Scientist: Which surface does this minibinder cover on its target, a YbjN domain-containing protein from Cyanophyceae?

Target: MDVAFPELTDYTNPMDDVETVISSLAEPDSAQVSHLDQGYLWRFRYGTAEIYVQMTGVSPDDTFTVWSSVLKLPVQGQTELYQQLLELNWATTMEARFAILNQEVVVVGTRSLLGLDPFEIARMITIAASLADLYDGELQMKFPAAG

Starting binder: DDDDDEDTEEDIENIKIFRAFIRLFFKIAEKYQLGEISSKELSKLLKKLKKIYKKLKKKLKKKKKKKAKFLLFNLIEFYGEIMRLIFGV

The two are predicted to dock like this:
Amino acid sequence: MDVAFPELTDYTNPMDDVETVISSLAEPDSAQVSHLDQGYLWRFRYGTAEIYVQMTGVSPDDTFTVWSSVLKLPVQGQTELYQQLLELNWATTMEARFAILNQEVVVVGTRSLLGLDPFEIARMITIAASLADLYDGELQMKFPAAG
Amino acid sequence: DDDDDEDTEEDIENIKIFRAFIRLFFKIAEKYQLGEISSKELSKLLKKLKKIYKKLKKKLKKKKKKKAKFLLFNLIEFYGEIMRLIFGV
Repeated sequence: MDVAFPELTDYTNPMDDVETVISSLAEPDSAQVSHLDQGYLWRFRYGTAEIYVQMTGVSPDDTFTVWSSVLKLPVQGQTELYQQLLELNWATTMEARFAILNQEVVVVGTRSLLGLDPFEIARMITIAASLADLYDGELQMKFPAAG
Repeated sequence: DDDDDEDTEEDIENIKIFRAFIRLFFKIAEKYQLGEISSKELSKLLKKLKKIYKKLKKKLKKKKKKKAKFLLFNLIEFYGEIMRLIFGV
């Protein structure tokens, strides 16, 4: 007989928790939600940064991802940029990280929904949003576009 | 429970103070971890961080809304982490 997994989302509705966290951080009237085929995508502004939060579904095996693009590539001084990003990943990004996706530097945090509670949602969104807000201007000033 | 979910001027002020706190937190962590800060400058920044922490903690503890509880949780956790990072407590 198949052993049913316990409901691992019994920490309330994670969508409500995401929306509550976003409302505590977002610039006025900046938050939006989109319903994708199997998941949800939130977008909001935090300071200078545009922040995305995505859930691929509501099952424990689905993922929770928060990210923000902070710098478009190519830029002047890319070797120095990469060194700095790796140093920041050691020094200050906590559960998030800088990464490159599709010719953009992003800050990103991701994990499964398994065991994800409302305070961890608040923490992950806050870290990624705050890093994006703090570093987007600094990186853009230090590493202007190439060409 | 409808505890006036509209952002008041105080709510907007608290978010602004939280942004100032968290920006300083991340800069202190960066400079400390990379060895780019003197003990004297670190002490100055930590005193500033503590002042912001105490002010905002007091303001947020009075709020019952769920979103204020999330901000308060983050505030306490980040302050604890920087104290643990620098002082080992």

Colleague: A mostly helical one. Binder helices 1 and 3 lie across a largely nonpolar patch that includes target L25, M94, I127 and L131, bordered by the charged R123, D133 and E138. The structures and binding outcomes here all come from computation, not experiment.

Scientist: With the starting binder as template, what does F18D/L34F/L71M do?

Colleague: It is predicted to weaken binding greatly. Binder F18 lies against target L25 and T126, whereas the small, charged aspartate finds no steady partner. F34 trades target A91 for E87 and L88, and M71 reaches target F119, A122, R123 and T126. The pose shifts, so these new contacts may simply reflect a displaced binder.

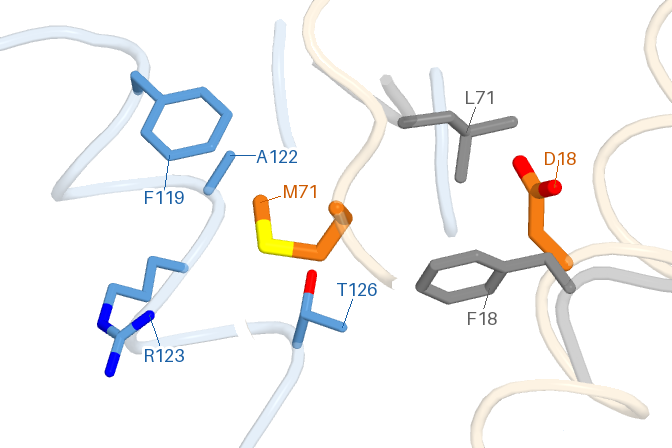
L71M and F18D near target F119, A122, R123 and T126, with the old binder laid onto the new pose, old side chains gray, new ones orange and target residues blue. Dashes in these pictures mark polar contacts in a single prediction; the text counts only contacts that most of the models share.

Scientist: And F70Q/F78W/E81K?

Colleague: That is computed to be unfavorable. Q70 keeps target T20 and V21 and adds S24, but leaves P118, F119 and A122. W78 retains the phenylalanine's partners. K81 replaces a salt bridge to target R123 with neighboring positive charges, a plausible cost, though this step can't isolate it.

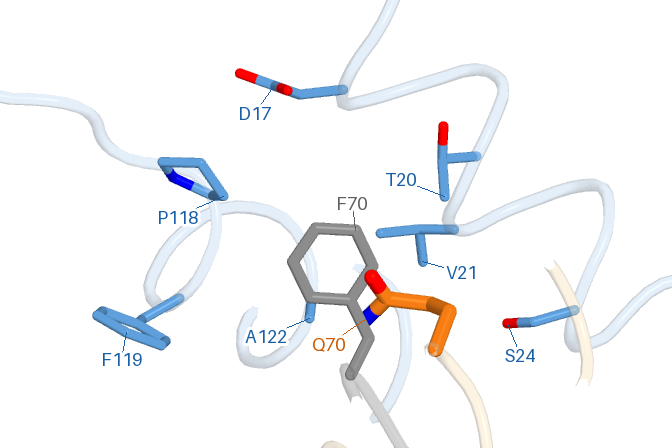
F70Q with target T20, V21, S24 and F119.

Scientist: What about F18L/K27M/K66R?

Colleague: This step is predicted to impair binding. Leucine at 18 is nonpolar but fails to hold the ring's contacts. M27 touches target L134 but cannot keep the salt bridge to E138. R66 preserves the bridge to target D17 and adds a hydrogen bond to T12, apparently too little to compensate.

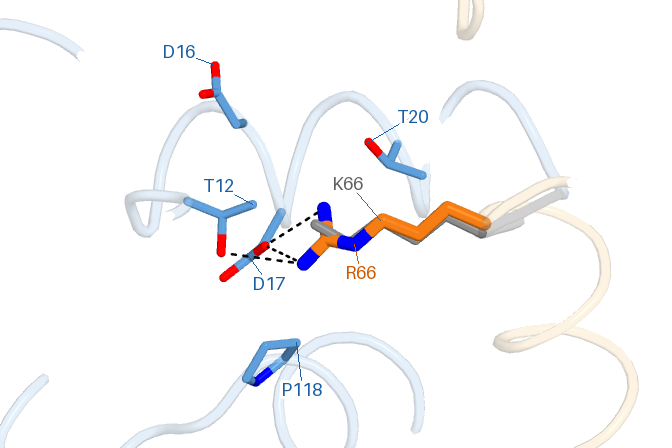
K66R with target T12, D17 and T20.

Scientist: How does E30L/K67F/F73L fare?

Colleague: It is computed to be strongly unfavorable. Binder E30 rests on target L88, T92 and Y135 and hydrogen-bonds to that tyrosine, while leucine keeps only L88 and T92. F67 holds target S24 but loses S23, and L73 still meets target F119.

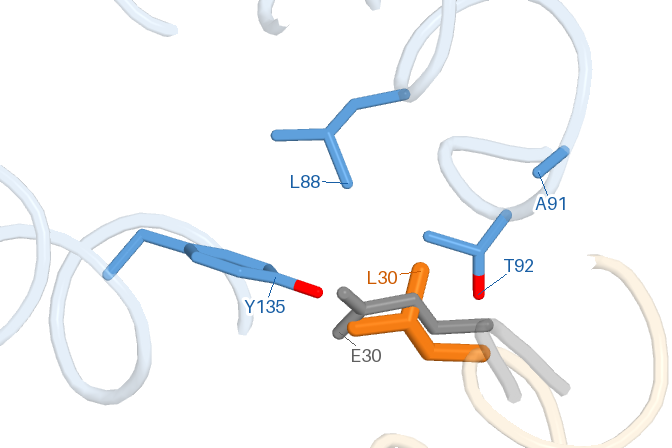
E30L with target L88, T92 and Y135.

Scientist: And A29E alone?

Colleague: Predicted binding is essentially unchanged. The alanine only grazes target A91 and T92, while glutamate settles against both and hydrogen-bonds to T92. Binder E30 loses its own contact with T92, which may cancel the gain. The template stays.

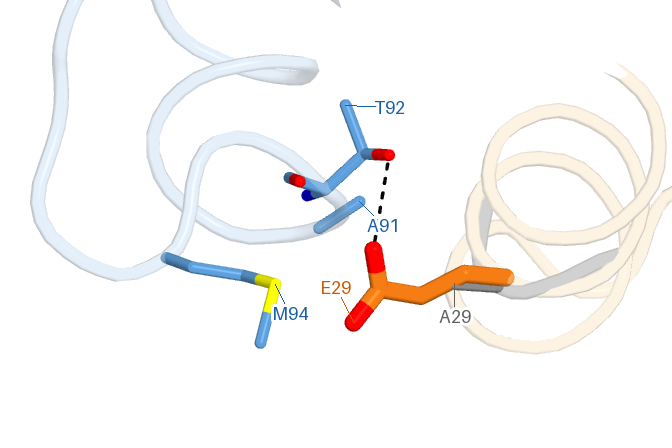
A29E with target A91, T92 and M94.

Scientist: What happens with L34Y?

Colleague: It is predicted to weaken binding sharply. Like the earlier phenylalanine, tyrosine leaves target A91 for E87 and L88. Binder F26 loses its backbone hydrogen bond to target T92, and binder E30 slips off that threonine too. I infer that a ring here unseats this stretch of helix 1.

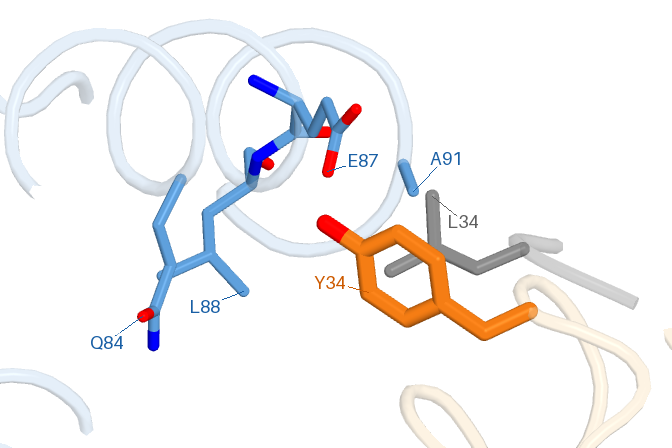
L34Y with target E87, L88 and A91.

Scientist: Then F18E/A29I/F73M?

Colleague: The computed effect is highly unfavorable. I29 rests on target T92, but neither E18 nor M73 has a steady partner, so the aromatic contacts with target L25, T126 and F119 go. Every replacement of binder F18 so far loses its contacts, though always alongside other mutations.

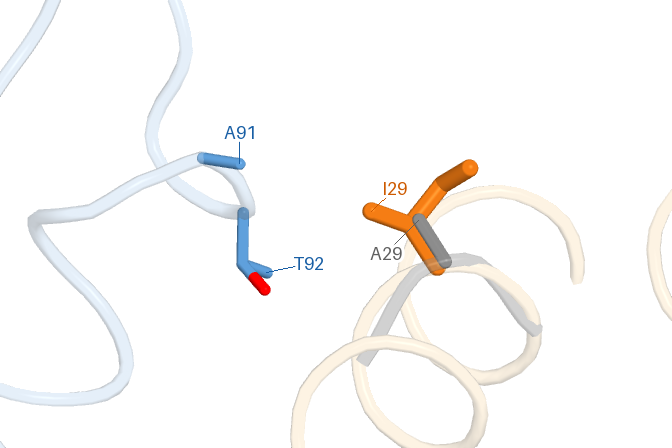
A29I with target A91 and T92.

Scientist: What does E30I/K67R/L71Q do?

Colleague: It is predicted to impair binding severely. I30 touches target T92 and Y135 but cannot hydrogen-bond to the tyrosine. R67 gains a hydrogen bond to target S23, and Q71, much like the leucine, only brushes S24. Binder R23 also loses its hold on target L134 and the D133 backbone.

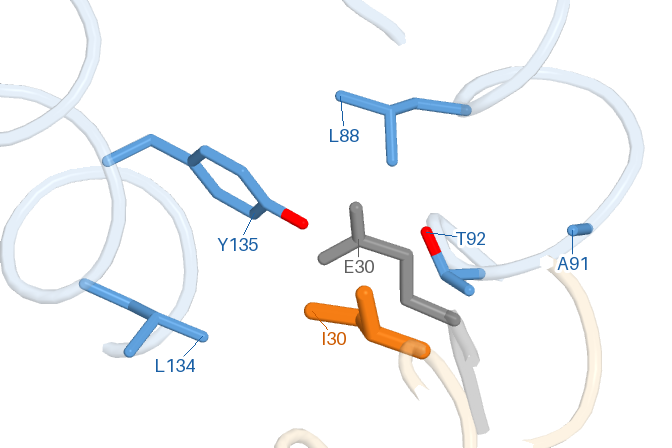
E30I with target L88, T92 and Y135.

Scientist: And E30Y by itself?

Colleague: That is predicted to weaken binding greatly. The ring lies on target L88 and T92 but loses Y135, and the salt bridge from binder K27 to target E138 disappears. Leucine, isoleucine and tyrosine all lack glutamate's hydrogen bond to Y135, which suggests that packing alone is insufficient here.

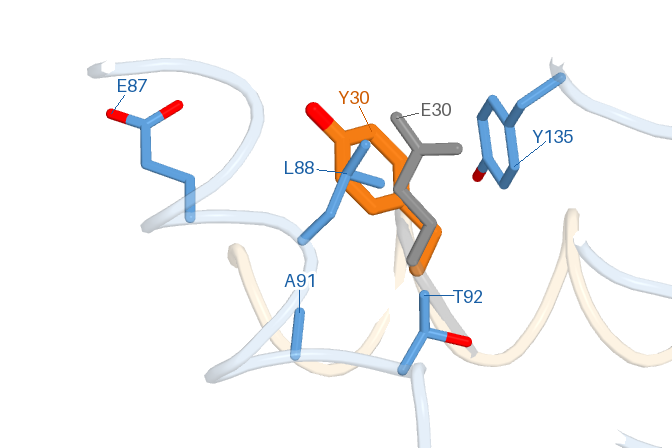
E30Y with target L88, T92 and Y135.

Scientist: How about R19K/L34K/F73I?

Colleague: It is computed to be very unfavorable. Binder R19 forms salt bridges with target E27 and D133. Lysine keeps E27 and hydrogen-bonds to the target L25 backbone, but loses D133, perhaps because it lacks arginine's broad charged tip. K34 gives up target A91 and hardly reaches L88, while I73 stays on target F119.

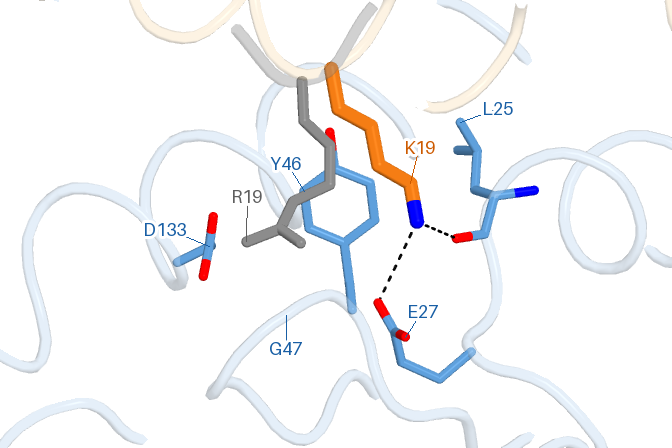
R19K with target L25, E27, Y46 and D133.

Scientist: What about A29R?

Colleague: This mutation is predicted to strengthen binding. Where alanine scarcely reaches, arginine lies along target T92 and M94 and hydrogen-bonds to the A91 backbone, although binder F18 loses target L25. Neither glutamate nor isoleucine makes that backbone bond or engages M94, so length combined with a hydrogen-bond donor probably matters. A29R joins the template.

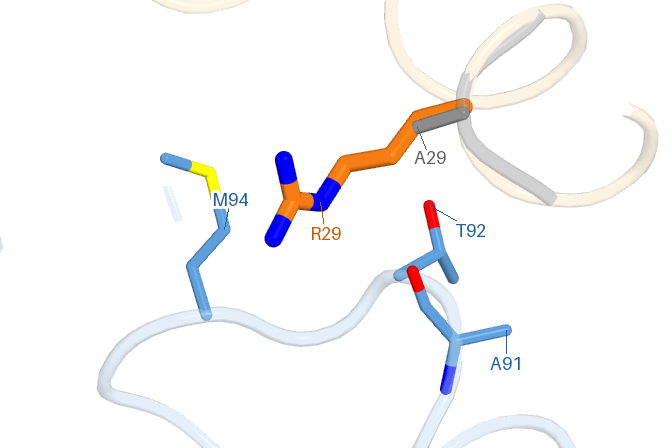
A29R with target A91, T92 and M94.

Scientist: On that template, what does F26Y/Q33L/K66H do?

Colleague: It is predicted to impair binding heavily. Binder F26 sits among target T92, M94, I127, S130 and L131. Tyrosine gains L134 but loses I127 and the backbone hydrogen bond to T92, so its hydroxyl may fit this largely nonpolar site poorly. L33 keeps target A91, while H66 drops the salt bridge to target D17.

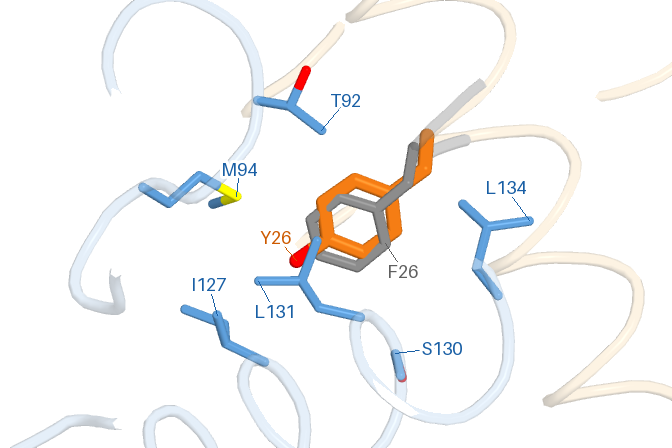
F26Y with target T92, M94, I127, S130, L131 and L134.

Scientist: And D7Y/I15M/F70V?

Colleague: That combination is computed to be favorable. In a binder loop where aspartate has no steady partner, Y7 rests on target P28 and hydrogen-bonds to the S23 backbone. M15 adds target S24 to L25. V70 touches only target V21 and S24, a smaller footprint than the ring's, and binder K66 loses target D17 and T20. However, binder F18 regains target L25 and binder L71 settles on target S24. Closer seating on this edge may explain the gain, though no single mutation can be credited. All three enter the template.

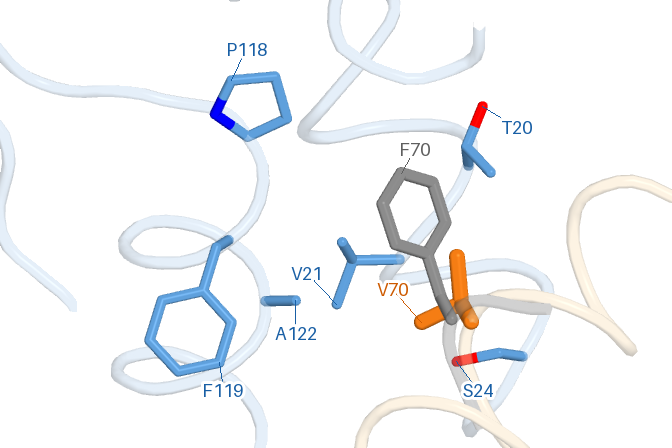
F70V with target T20, V21, S24, P118, F119 and A122.

Scientist: What does K67R do alone?

Colleague: It leaves predicted binding about the same. Both long, positive side chains lie against target S23 and S24, so the template keeps its lysine.

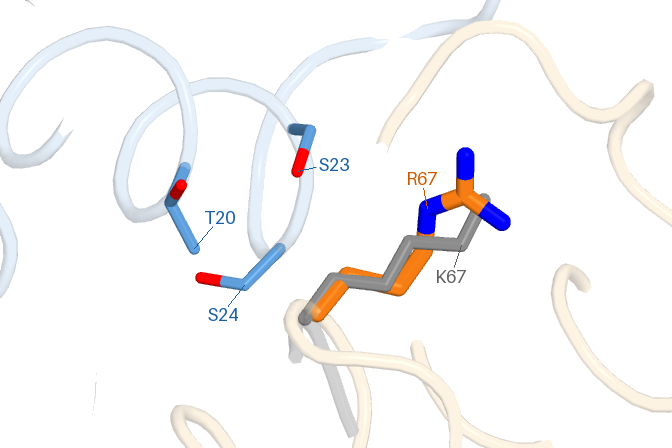
K67R with target T20, S23 and S24.

Scientist: And Y7M/K67R/E77P?

Colleague: Together they are predicted to weaken binding. M7 loses the hydrogen bond to target S23 and only skims P28. R67 hydrogen-bonds to the backbone of target S23 and S24. P77 adds target R123 to F119, but proline tends to distort helices. Since K67R alone is neutral, the other mutations are the likelier causes.

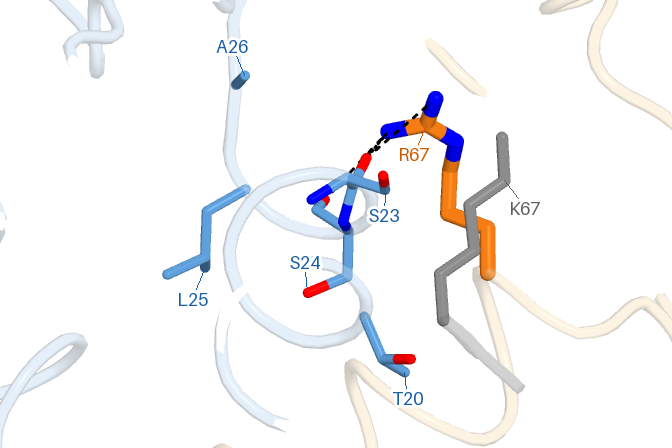
K67R with target S23, S24 and L25.

Scientist: What happens with R23Y?

Colleague: It is computed to be unfavorable. Binder R23 forms a salt bridge with target D133 and hydrogen-bonds to its backbone. Tyrosine keeps only the contact with target L134. Binder R19 gains a bridge to target E27, but that apparently doesn't replace the lost pairing.

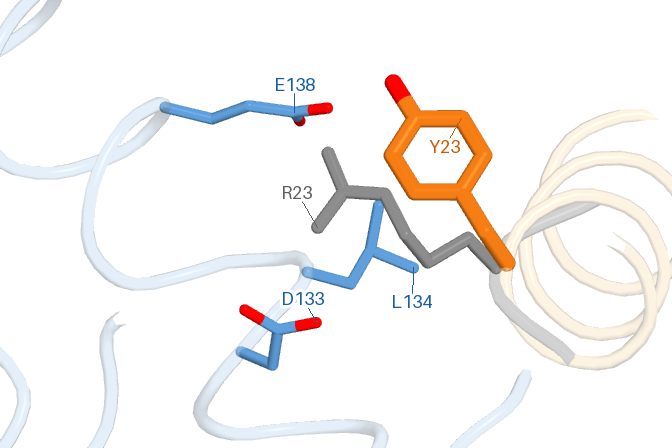
R23Y with target D133, L134 and E138.

Scientist: And K27T/L34P/V70I?

Colleague: The step is predicted to impair binding. T27 loses the salt bridge to target E138. P34 leaves target A91 and may disturb helix 1, where binder F26 also loses target T92. I70 keeps target V21 and trades S24 for L8 and T20. Their separate effects are unresolved.

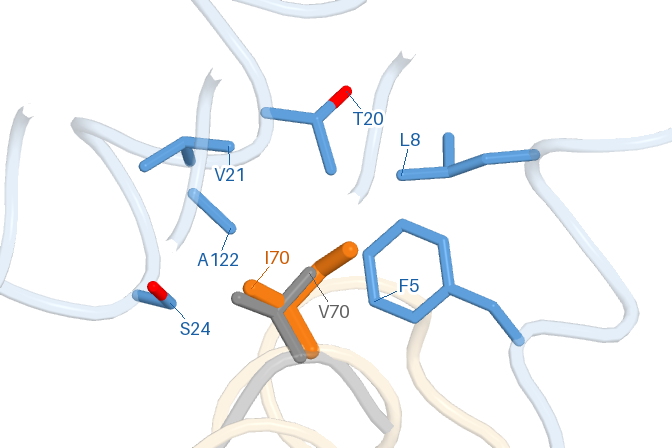
V70I with target L8, T20, V21 and S24.

Scientist: Which design comes out best overall?

Colleague: The one carrying D7Y/I15M/A29R/F70V. It is predicted to bind far more strongly than the start, with a confidently modelled interface.

Final binder: DDDDDEYTEEDIENMKIFRAFIRLFFKIREKYQLGEISSKELSKLLKKLKKIYKKLKKKLKKKKKKKAKVLLFNLIEFYGEIMRLIFGV

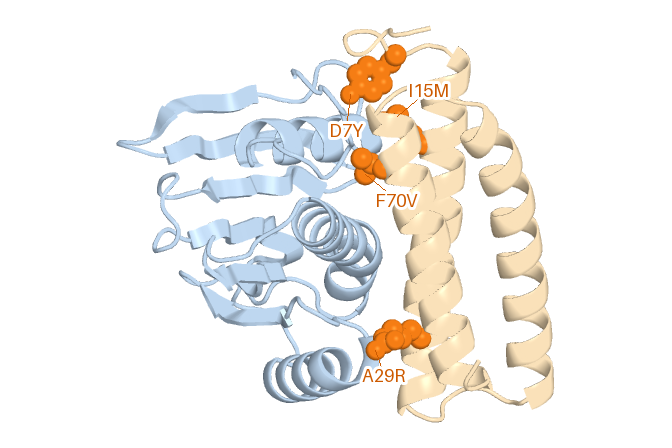
The final complex, with the target pale blue, the binder pale orange and side chains that differ from the start as orange spheres.

Scientist: So what does this target want from a binder?

Colleague: The predictions favor a nonpolar center, with binder F18 on target L25 and T126, and binder F26 and F78 against target M94 and I127. Around it they favor specific polar partners. Single mutations support arginine at 23 for target D133, arginine at 29 for the target A91 backbone, and glutamate at 30 for target Y135. The salt bridges from binder R19, K27 and E81 to target D133, E138 and R123 also look worth keeping, though that evidence, like the case for F18 and F26, comes from combined mutations.

On the edge around target S24, they favor binder Y7, M15 and V70 as a set, with either lysine or arginine at 67. They argue against rings at 23, 30 or 34, where leucine fares best, and more tentatively against acids at 18, a positive charge facing target R123, and proline in the contact helices. Extra contacts appear to help only when the existing ones around target T92, D133 and Y135 stay largely in place.